Student: What surface does this antibody Fv cover? The target is the UPF0738 protein BPUM_1088 from Bacillus pumilus.

Target: MQNRIEIAEATLKEDRLILTTKSEEQIQKAKASGQMLVDSDHFAFVYILENEESFSYLILGEDTWAPLKEAMTLDIPVYLAAEGHSLELIQLHQELHYLIDNIKDNANYGDMEEKVKSTFL

Starting design: VH: EVQLVQSGAEVKKPGESLKISCKGSGYTFTDYTIAWVRQMPGKGLEWMGMIYPELGIPRYSPSFQGQVTISADKSITTAYLQWSSLKASDTAMYYCARVDNALGYALRYWGQGTLVTVSS VL: DIVMTQTPLSSPVTLGQPASISCRSSQSLVYTDDDNLLSWLQQRPGQPPRLLIYKASNRASGVPDRFSGSGAGTDFTLKISRVEAEDVGVYYCMQTLRVPLTFGGGTKVEIK

Predicted complex (target, then binder):
Amino acid sequence: MQNRIEIAEATLKEDRLILTTKSEEQIQKAKASGQMLVDSDHFAFVYILENEESFSYLILGEDTWAPLKEAMTLDIPVYLAAEGHSLELIQLHQELHYLIDNIKDNANYGDMEEKVKSTFL
Amino acid sequence: EVQLVQSGAEVKKPGESLKISCKGSGYTFTDYTIAWVRQMPGKGLEWMGMIYPELGIPRYSPSFQGQVTISADKSITTAYLQWSSLKASDTAMYYCARVDNALGYALRYWGQGTLVTVSS
Amino acid sequence: DIVMTQTPLSSPVTLGQPASISCRSSQSLVYTDDDNLLSWLQQRPGQPPRLLIYKASNRASGVPDRFSGSGAGTDFTLKISRVEAEDVGVYYCMQTLRVPLTFGGGTKVEIK
Repeated sequence: MQNRIEIAEATLKEDRLILTTKSEEQIQKAKASGQMLVDSDHFAFVYILENEESFSYLILGEDTWAPLKEAMTLDIPVYLAAEGHSLELIQLHQELHYLIDNIKDNANYGDMEEKVKSTFL
Repeated sequence: EVQLVQSGAEVKKPGESLKISCKGSGYTFTDYTIAWVRQMPGKGLEWMGMIYPELGIPRYSPSFQGQVTISADKSITTAYLQWSSLKASDTAMYYCARVDNALGYALRYWGQGTLVTVSS
Repeated sequence: DIVMTQTPLSSPVTLGQPASISCRSSQSLVYTDDDNLLSWLQQRPGQPPRLLIYKASNRASGVPDRFSGSGAGTDFTLKISRVEAEDVGVYYCMQTLRVPLTFGGGTKVEIK
């Protein structure tokens, strides 16, 4: 069983950003935790989703970063969506700002530091 | 039965490195985060950070960011807390605890603690 | 950071009498579905902490019914209806709504 959710498409609308995934069954009963991680080895941010017993990991790879920066700039909510289901990714902007601040000018993040600076800052 | 068993007490000198362990058993290790909690002599409890064992990715308290390394080896169901250069102020009891999200992220199961003493 | 403030710092109690411990958070601890992400821990002398109460009012498995939790939002209370000798120790409230997870400063319960 994969606990990882990949983004197939990012669609920026006037009032929201929609991140589309093929993993409908994984988001149907999931809750947005409001917590994020940095996966510097794979150049990704990870948004944590809660299941009743465990977690699912929404992988926000580099191809999602430009849309995410625009959503932060416009201060519009971000949604995870699949066939007939959507889930607001609460606290995403707050968490992403925090993580980006921790990464900038921090050699402990390796190549992730430069990639984050070039896209978000 | 759920158990968290920590490595034994340590006596170290300032500047030395240290890695202490917390082995989980009786449950699916990758389904729960493991938190590390410090208790300095005669003081209260401090959350140091936690780790998502499936990804091997930690989240730190700002007070401990850059001070310690939290890691996990899911193949042997073990979490670790590590210092590259110990200070006398690192003298404390260190606990691991399993976080249960169904219980509102309460720390349901605790290790027995690892006493770390750092003195010259 | 959410600051957790416990009162009193020390609670000497006559054996068999009630004890009440207060915990106040600097922000509301209400989560989705109106759960309050507040737990109470007991630490007996020389032992690791033990979970007593989760989500403000639910007793953890194996916890005697003389322990009860109440409150919501920012104000929470742990009550021990009849203090026994084994209840001596330090009690901590803890919020788990936001990182960093934070504890109250502790309340020492002792027999006078």

Tutor: It covers several strands bearing hydrophobic side chains, the neighboring loops and part of a helix. Every structure and change in binding here is a prediction, with no measurement behind it. Numbering runs sequentially along each chain and follows no antibody scheme.

Student: The first trial is heavy-chain Y32H, where the tyrosine only grazes target Glu53 and Phe55. What happens?

Tutor: It is predicted to be harmless but brings no gain, so the start remains the current lead. Histidine grazes the same pair, which suggests that neither ring contributes much.

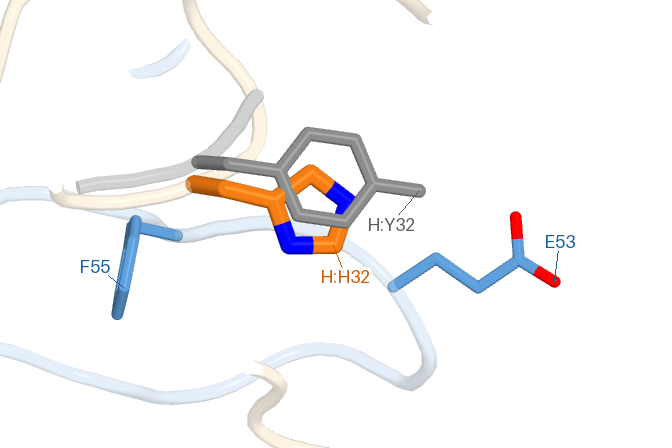
Heavy-chain Y32H near target Glu53 and Phe55, with the old side chain gray, the new one orange and target residues blue. Dashes in these pictures mark polar contacts in a single prediction; some don't hold up in repeat predictions, and the text doesn't count them.

Student: And heavy-chain L55Y + light-chain Y31T? The leucine rests on target Tyr57, and the tyrosine hydrogen-bonds to target Glu50.

Tutor: That design is predicted to bind far worse and cannot be placed reliably. Crowding by the larger ring or loss of the hydrogen bond could be responsible.

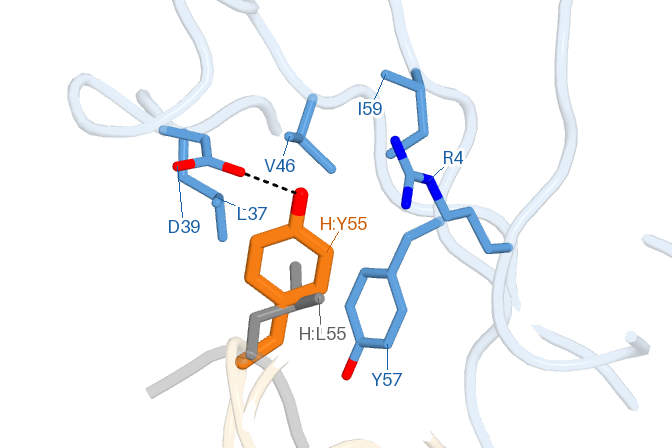
Heavy-chain L55Y with target Leu37, Val46 and Tyr57.

Student: What about heavy-chain E54H + R59N? The glutamate touches target Tyr57. The arginine forms a salt bridge with target Glu95, hydrogen-bonds to the Met36 backbone and lies against Leu37 and Tyr98.

Tutor: The pair is expected to hurt badly, and no dependable binding arrangement emerges. Short, neutral asparagine probably cannot replace arginine's network, though the histidine may contribute too.

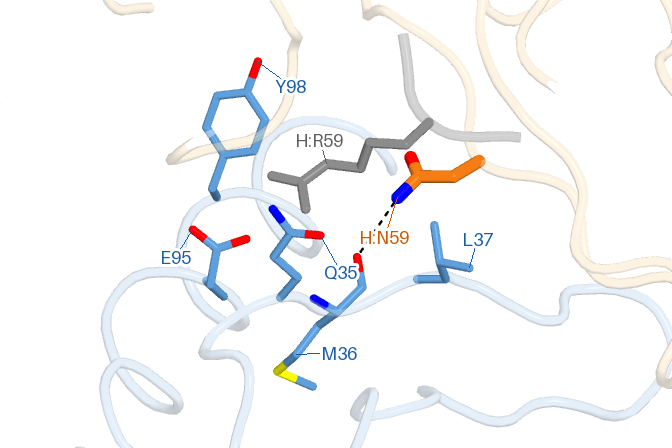
Heavy-chain R59N with target Met36, Glu95 and Tyr98.

Student: Suppose that arginine alone changes, in heavy-chain R59W?

Tutor: Predicted binding is far worse, with the placement again uncertain. This isolates the position, and suggests that bulk cannot stand in for arginine's charge and flexible reach.

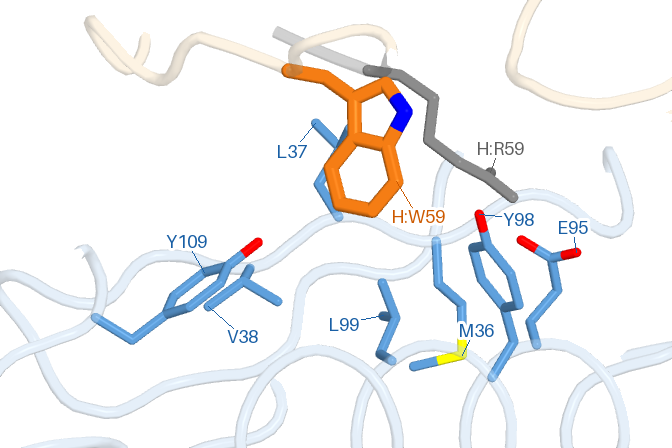
Heavy-chain R59W with target Met36, Glu95 and Tyr98.

Student: Next is heavy-chain Y52M + E54D + Y105H. Tyr52 hydrogen-bonds to target Gln35 and contacts Leu37, Ile48, Phe55 and Tyr57. Heavy-chain Glu54 meets target Tyr57, and Tyr105 hydrogen-bonds to target Glu50.

Tutor: Together they are predicted to be harmful. Methionine keeps the hydrophobic contacts but loses the Gln35 bond, while aspartate bonds to Tyr57 and histidine to Glu50. The missing Gln35 bond is one plausible cause.

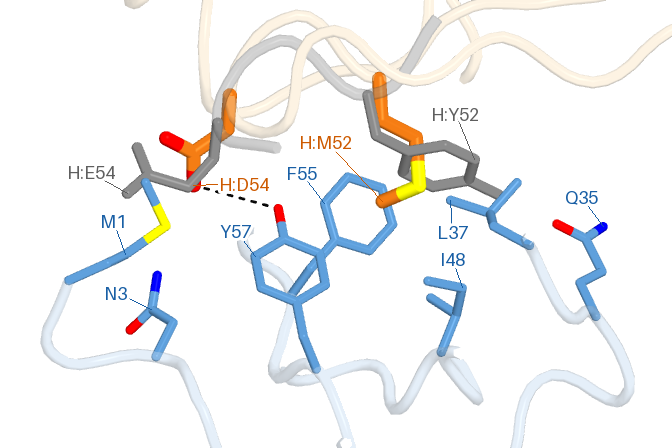
Heavy-chain Y52M + E54D with target Gln35, Leu37, Phe55 and Tyr57.

Student: How about heavy-chain Y32R + I57V? The tyrosine skims target Glu53 and Phe55, while the isoleucine lies along target Leu37, Val38 and Asp39.

Tutor: This is expected to hurt greatly. The modelled complex is too uncertain to say whether added charge or reduced strand coverage is to blame.

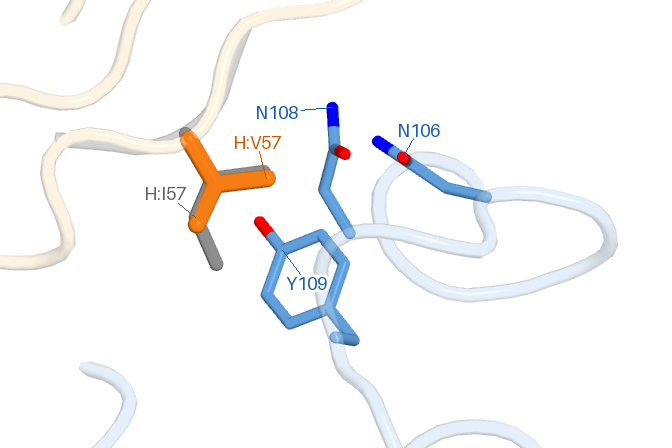
Heavy-chain I57V, with the old binder laid onto the new pose, near target Asn106, Asn108 and Tyr109.

Student: In CDR-H3, what does heavy-chain N101H + A102I do? The asparagine hydrogen-bonds to the backbone of target Asn51 and Ser54, and the alanine just reaches target Glu52.

Tutor: It is predicted to bind far better and becomes the current lead. Histidine settles against target Glu50 and Phe55, while isoleucine still only brushes Glu52. The ring's packing may explain the gain, but neither substitution is tested alone.

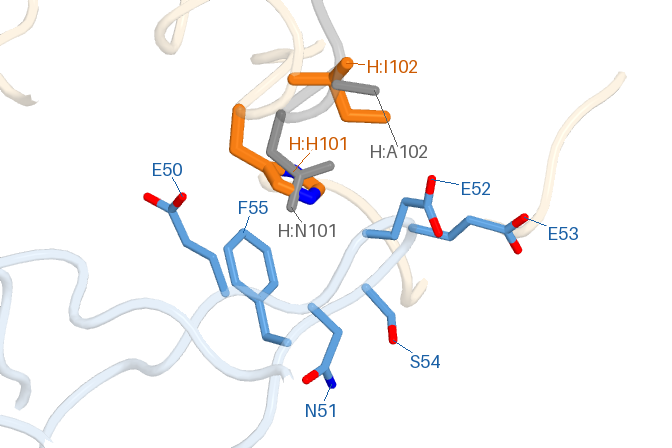
Heavy-chain N101H + A102I with target Glu50, Glu52 and Phe55.

Student: Then comes heavy-chain P58A + Y105H + light-chain Y31F. The proline has no steady target contact, and both tyrosines hydrogen-bond to target Glu50. The light-chain one now also touches target Lys31 and bonds to the Ser33 backbone.

Tutor: The set is expected to help slightly and is carried forward. Histidine keeps a Glu50 bond, while phenylalanine, lacking the hydroxyl, rests on target Ile90. That hydrophobic contact may offset the lost bonds.

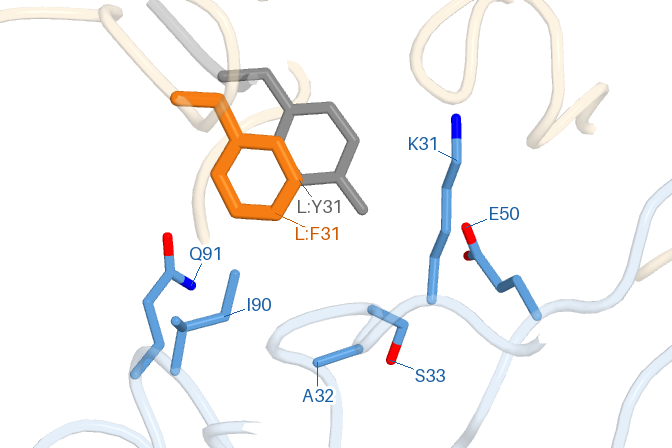
Light-chain Y31F with target Ser33, Glu50 and Ile90.

Student: And heavy-chain D31K + E54I? The aspartate contacts target Glu53 and Ser54, the glutamate target Tyr57.

Tutor: This is predicted to bind worse than the current lead. Lysine gains a salt bridge to Glu53 and isoleucine still meets Tyr57, so these contacts do not explain the decline.

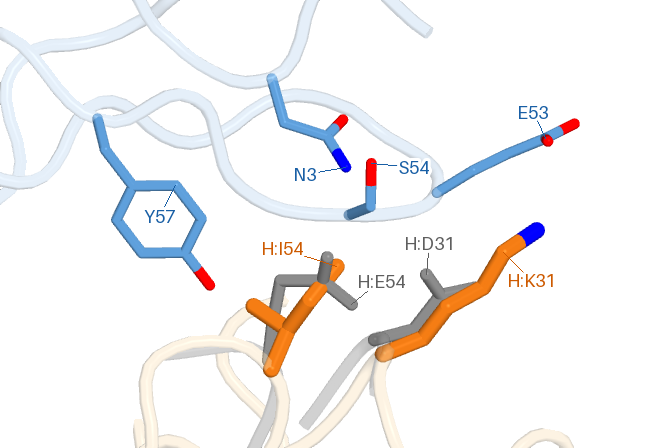
Heavy-chain D31K + E54I with target Glu53, Ser54 and Tyr57.

Student: What of heavy-chain D31H + L55F + H101R? The aspartate touches target Glu53 and Ser54, and the leucine Tyr57. The histidine contacts target Glu50, Glu53 and Phe55 and bonds to the Asn51 backbone.

Tutor: They are expected to hurt. The antibody docks differently, with phenylalanine against target Tyr98 and arginine paired with target Glu95. The larger side chains may fit the earlier arrangement poorly.

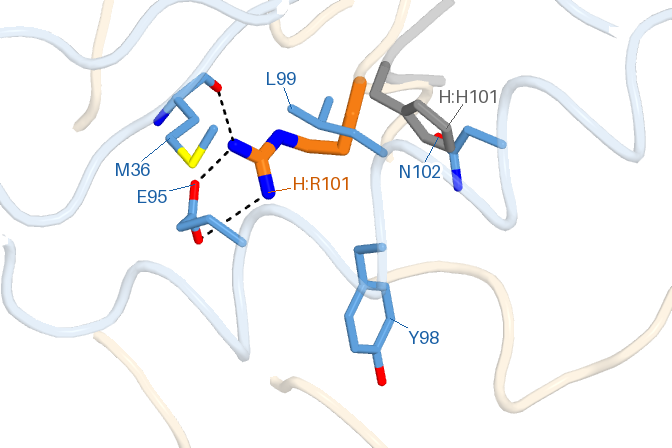
Heavy-chain H101R, with the old binder laid onto the new pose, near target Met36, Glu95 and Asn102.

Student: How does heavy-chain T30Y + D31F fare? The threonine grazes target Phe55 and Tyr57, and the aspartate sits against target Glu53 and Ser54.

Tutor: Predicted binding is about the same, so the current lead stays. Phenylalanine keeps the aspartate's neighbors and tyrosine hardly reaches Phe55. Extra aromatic surface seems to find little use here.

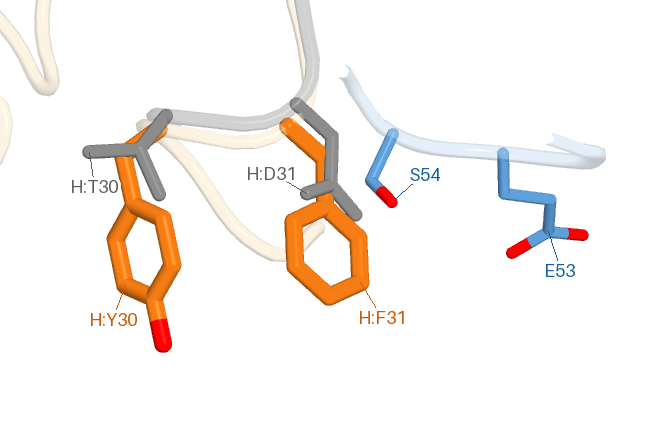
Heavy-chain T30Y + D31F with target Glu53 and Ser54.

Student: What about light-chain L101Y, in CDR-L3? The leucine makes no consistent contact with the target.

Tutor: It is predicted to be helpful and joins the current lead. Tyrosine hydrogen-bonds to target Gln35, so its longer reach and polar tip probably supply what leucine cannot.

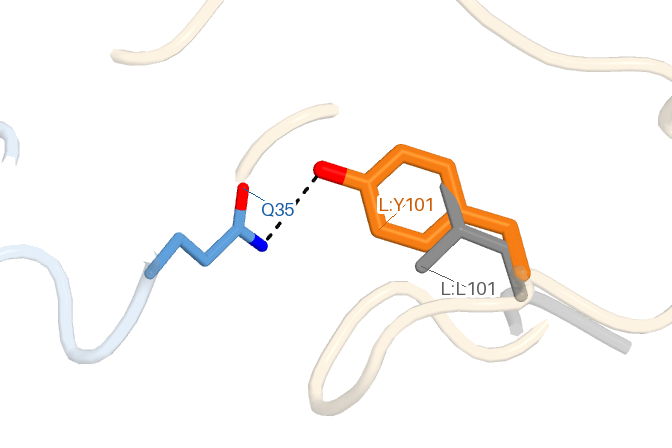
Light-chain L101Y with target Gln35.

Student: And next door, light-chain P100V? The proline lightly brushes target Tyr98.

Tutor: It is predicted to be harmless, but is not kept. Valine is just as peripheral, which suggests little depends on that contact.

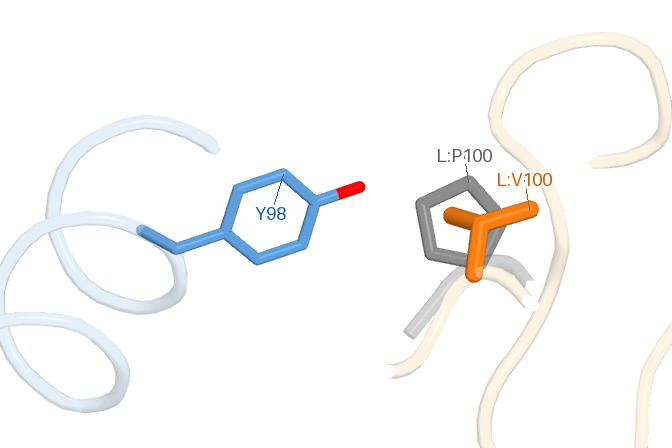
Light-chain P100V with target Tyr98.

Student: Now heavy-chain L55V + H101L + H105Y. The leucine touches target Tyr57. His101 contacts target Glu50, Ser54 and Phe55 and bonds to the Asn51 backbone, while His105 bonds to target Glu50.

Tutor: The combination is predicted to bind worse. Valine still reaches Tyr57 and tyrosine bonds to Glu50. The new leucine packs in the histidine's place, but its side chain cannot hydrogen-bond to the target backbone, which may account for part of the loss.

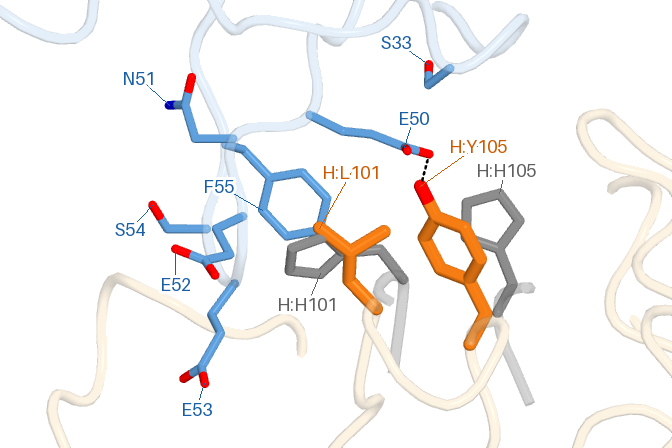
Heavy-chain H101L + H105Y with target Glu50, Asn51 and Phe55.

Student: What happens with heavy-chain H101K + light-chain F31H? That replaces the same His101, plus the phenylalanine lying against target Ser33 and Ile90.

Tutor: The pair is predicted to be harmful. Lysine keeps the packing but loses the Asn51 bond, and the light-chain histidine scarcely reaches Ser33 or Ile90. Either loss could matter.

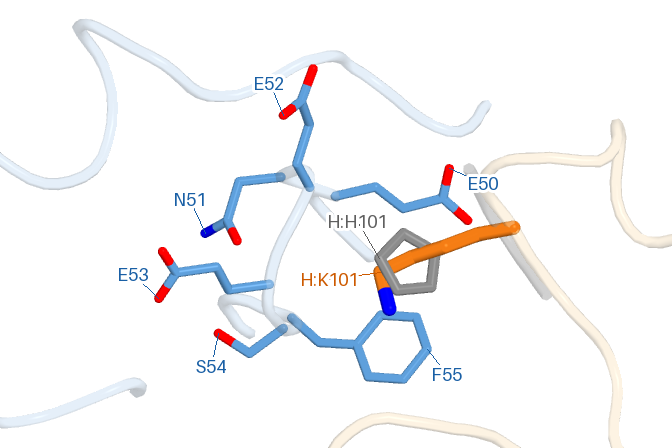
Heavy-chain H101K with target Glu50, Asn51 and Phe55.

Student: And heavy-chain D31H + T33M + I57Y? The aspartate now hydrogen-bonds to target Ser54, the threonine touches Phe55, and the isoleucine covers Leu37 through Asp39.

Tutor: Little change in binding is expected, and the current lead stands. The antibody shifts: methionine takes over target Leu37, Ile48 and Phe55 from heavy-chain Tyr52, the new tyrosine bonds to target Arg4, and the Ser54 bond goes. Gains and losses appear to cancel.

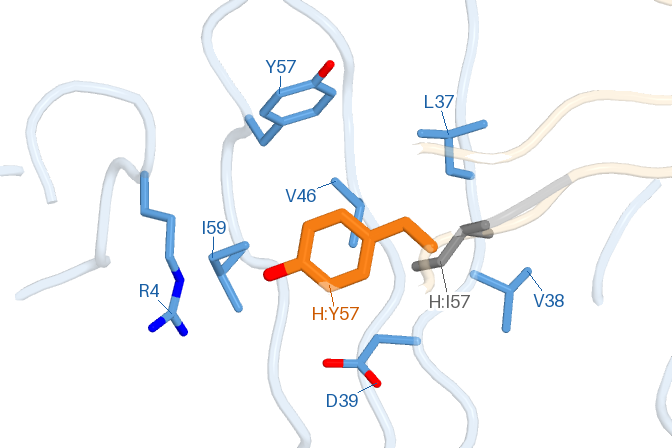
Heavy-chain I57Y with target Arg4, Leu37 and Asp39.

Student: What about heavy-chain T33V + R108D + light-chain V99L? The threonine touches target Phe55, the arginine has no stable target contact, and the light-chain valine skims target Gln35 and Tyr98.

Tutor: This design is predicted to bind better and becomes the current lead. Heavy-chain Val33 keeps the Phe55 contact, and light-chain Leu99 sits against Gln35. A nonpolar neighbor for the ring and a longer reach to Gln35 may both help, though no substitution is isolated.

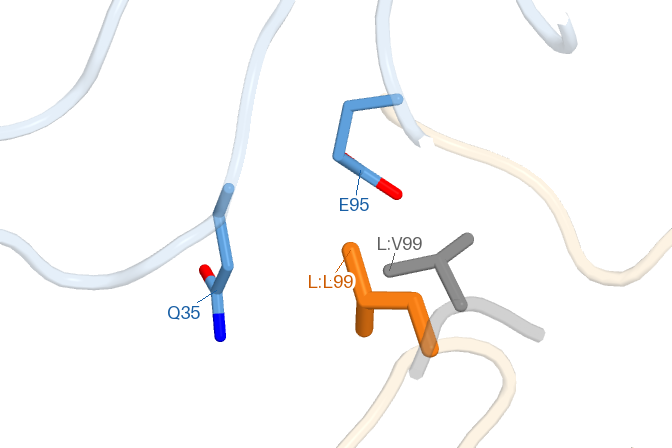
Light-chain V99L with target Gln35 and Glu95.

Student: Which design is best overall?

Tutor: That one, predicted to bind far better than the start, with a confidently modelled interface. It carries heavy-chain T33V + P58A + N101H + A102I + Y105H + R108D and light-chain Y31F + V99L + L101Y.

Final design: VH: EVQLVQSGAEVKKPGESLKISCKGSGYTFTDYVIAWVRQMPGKGLEWMGMIYPELGIARYSPSFQGQVTISADKSITTAYLQWSSLKASDTAMYYCARVDHILGHALDYWGQGTLVTVSS VL: DIVMTQTPLSSPVTLGQPASISCRSSQSLVFTDDDNLLSWLQQRPGQPPRLLIYKASNRASGVPDRFSGSGAGTDFTLKISRVEAEDVGVYYCMQTLRLPYTFGGGTKVEIK

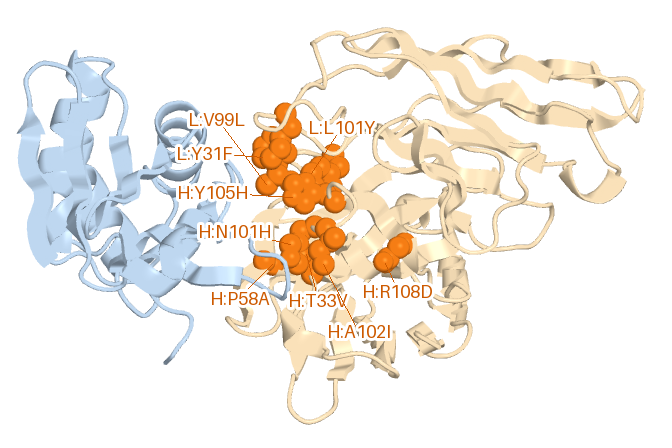
The whole final complex, with the target pale blue, the binder pale orange and side chains that differ from the start as orange spheres.

Student: So what does this target want from a binder?

Tutor: The predictions favor aromatic or aliphatic cover for target Leu37, Ile48, Phe55 and Tyr57, supplied by heavy-chain Val33, Tyr52, Leu55 and Ile57. Heavy-chain Arg59 links a target strand to Glu95 on the helix. Heavy-chain His101 combines ring packing with backbone hydrogen bonds, and histidine or tyrosine at heavy-chain 105 bonds to target Glu50. From the light chain, they favor Tyr101 bonding to target Gln35 and, less certainly, Leu99 beside it and Phe31 on target Ile90.

They argue against replacing heavy-chain Arg59. With less certainty, because the substitutions come in groups, they also disfavor changing heavy-chain Tyr52, Glu54 or Leu55, or putting arginine, lysine or leucine at heavy-chain 101. Simply adding positive charge near the target's acidic loop brings no predicted gain in these combinations.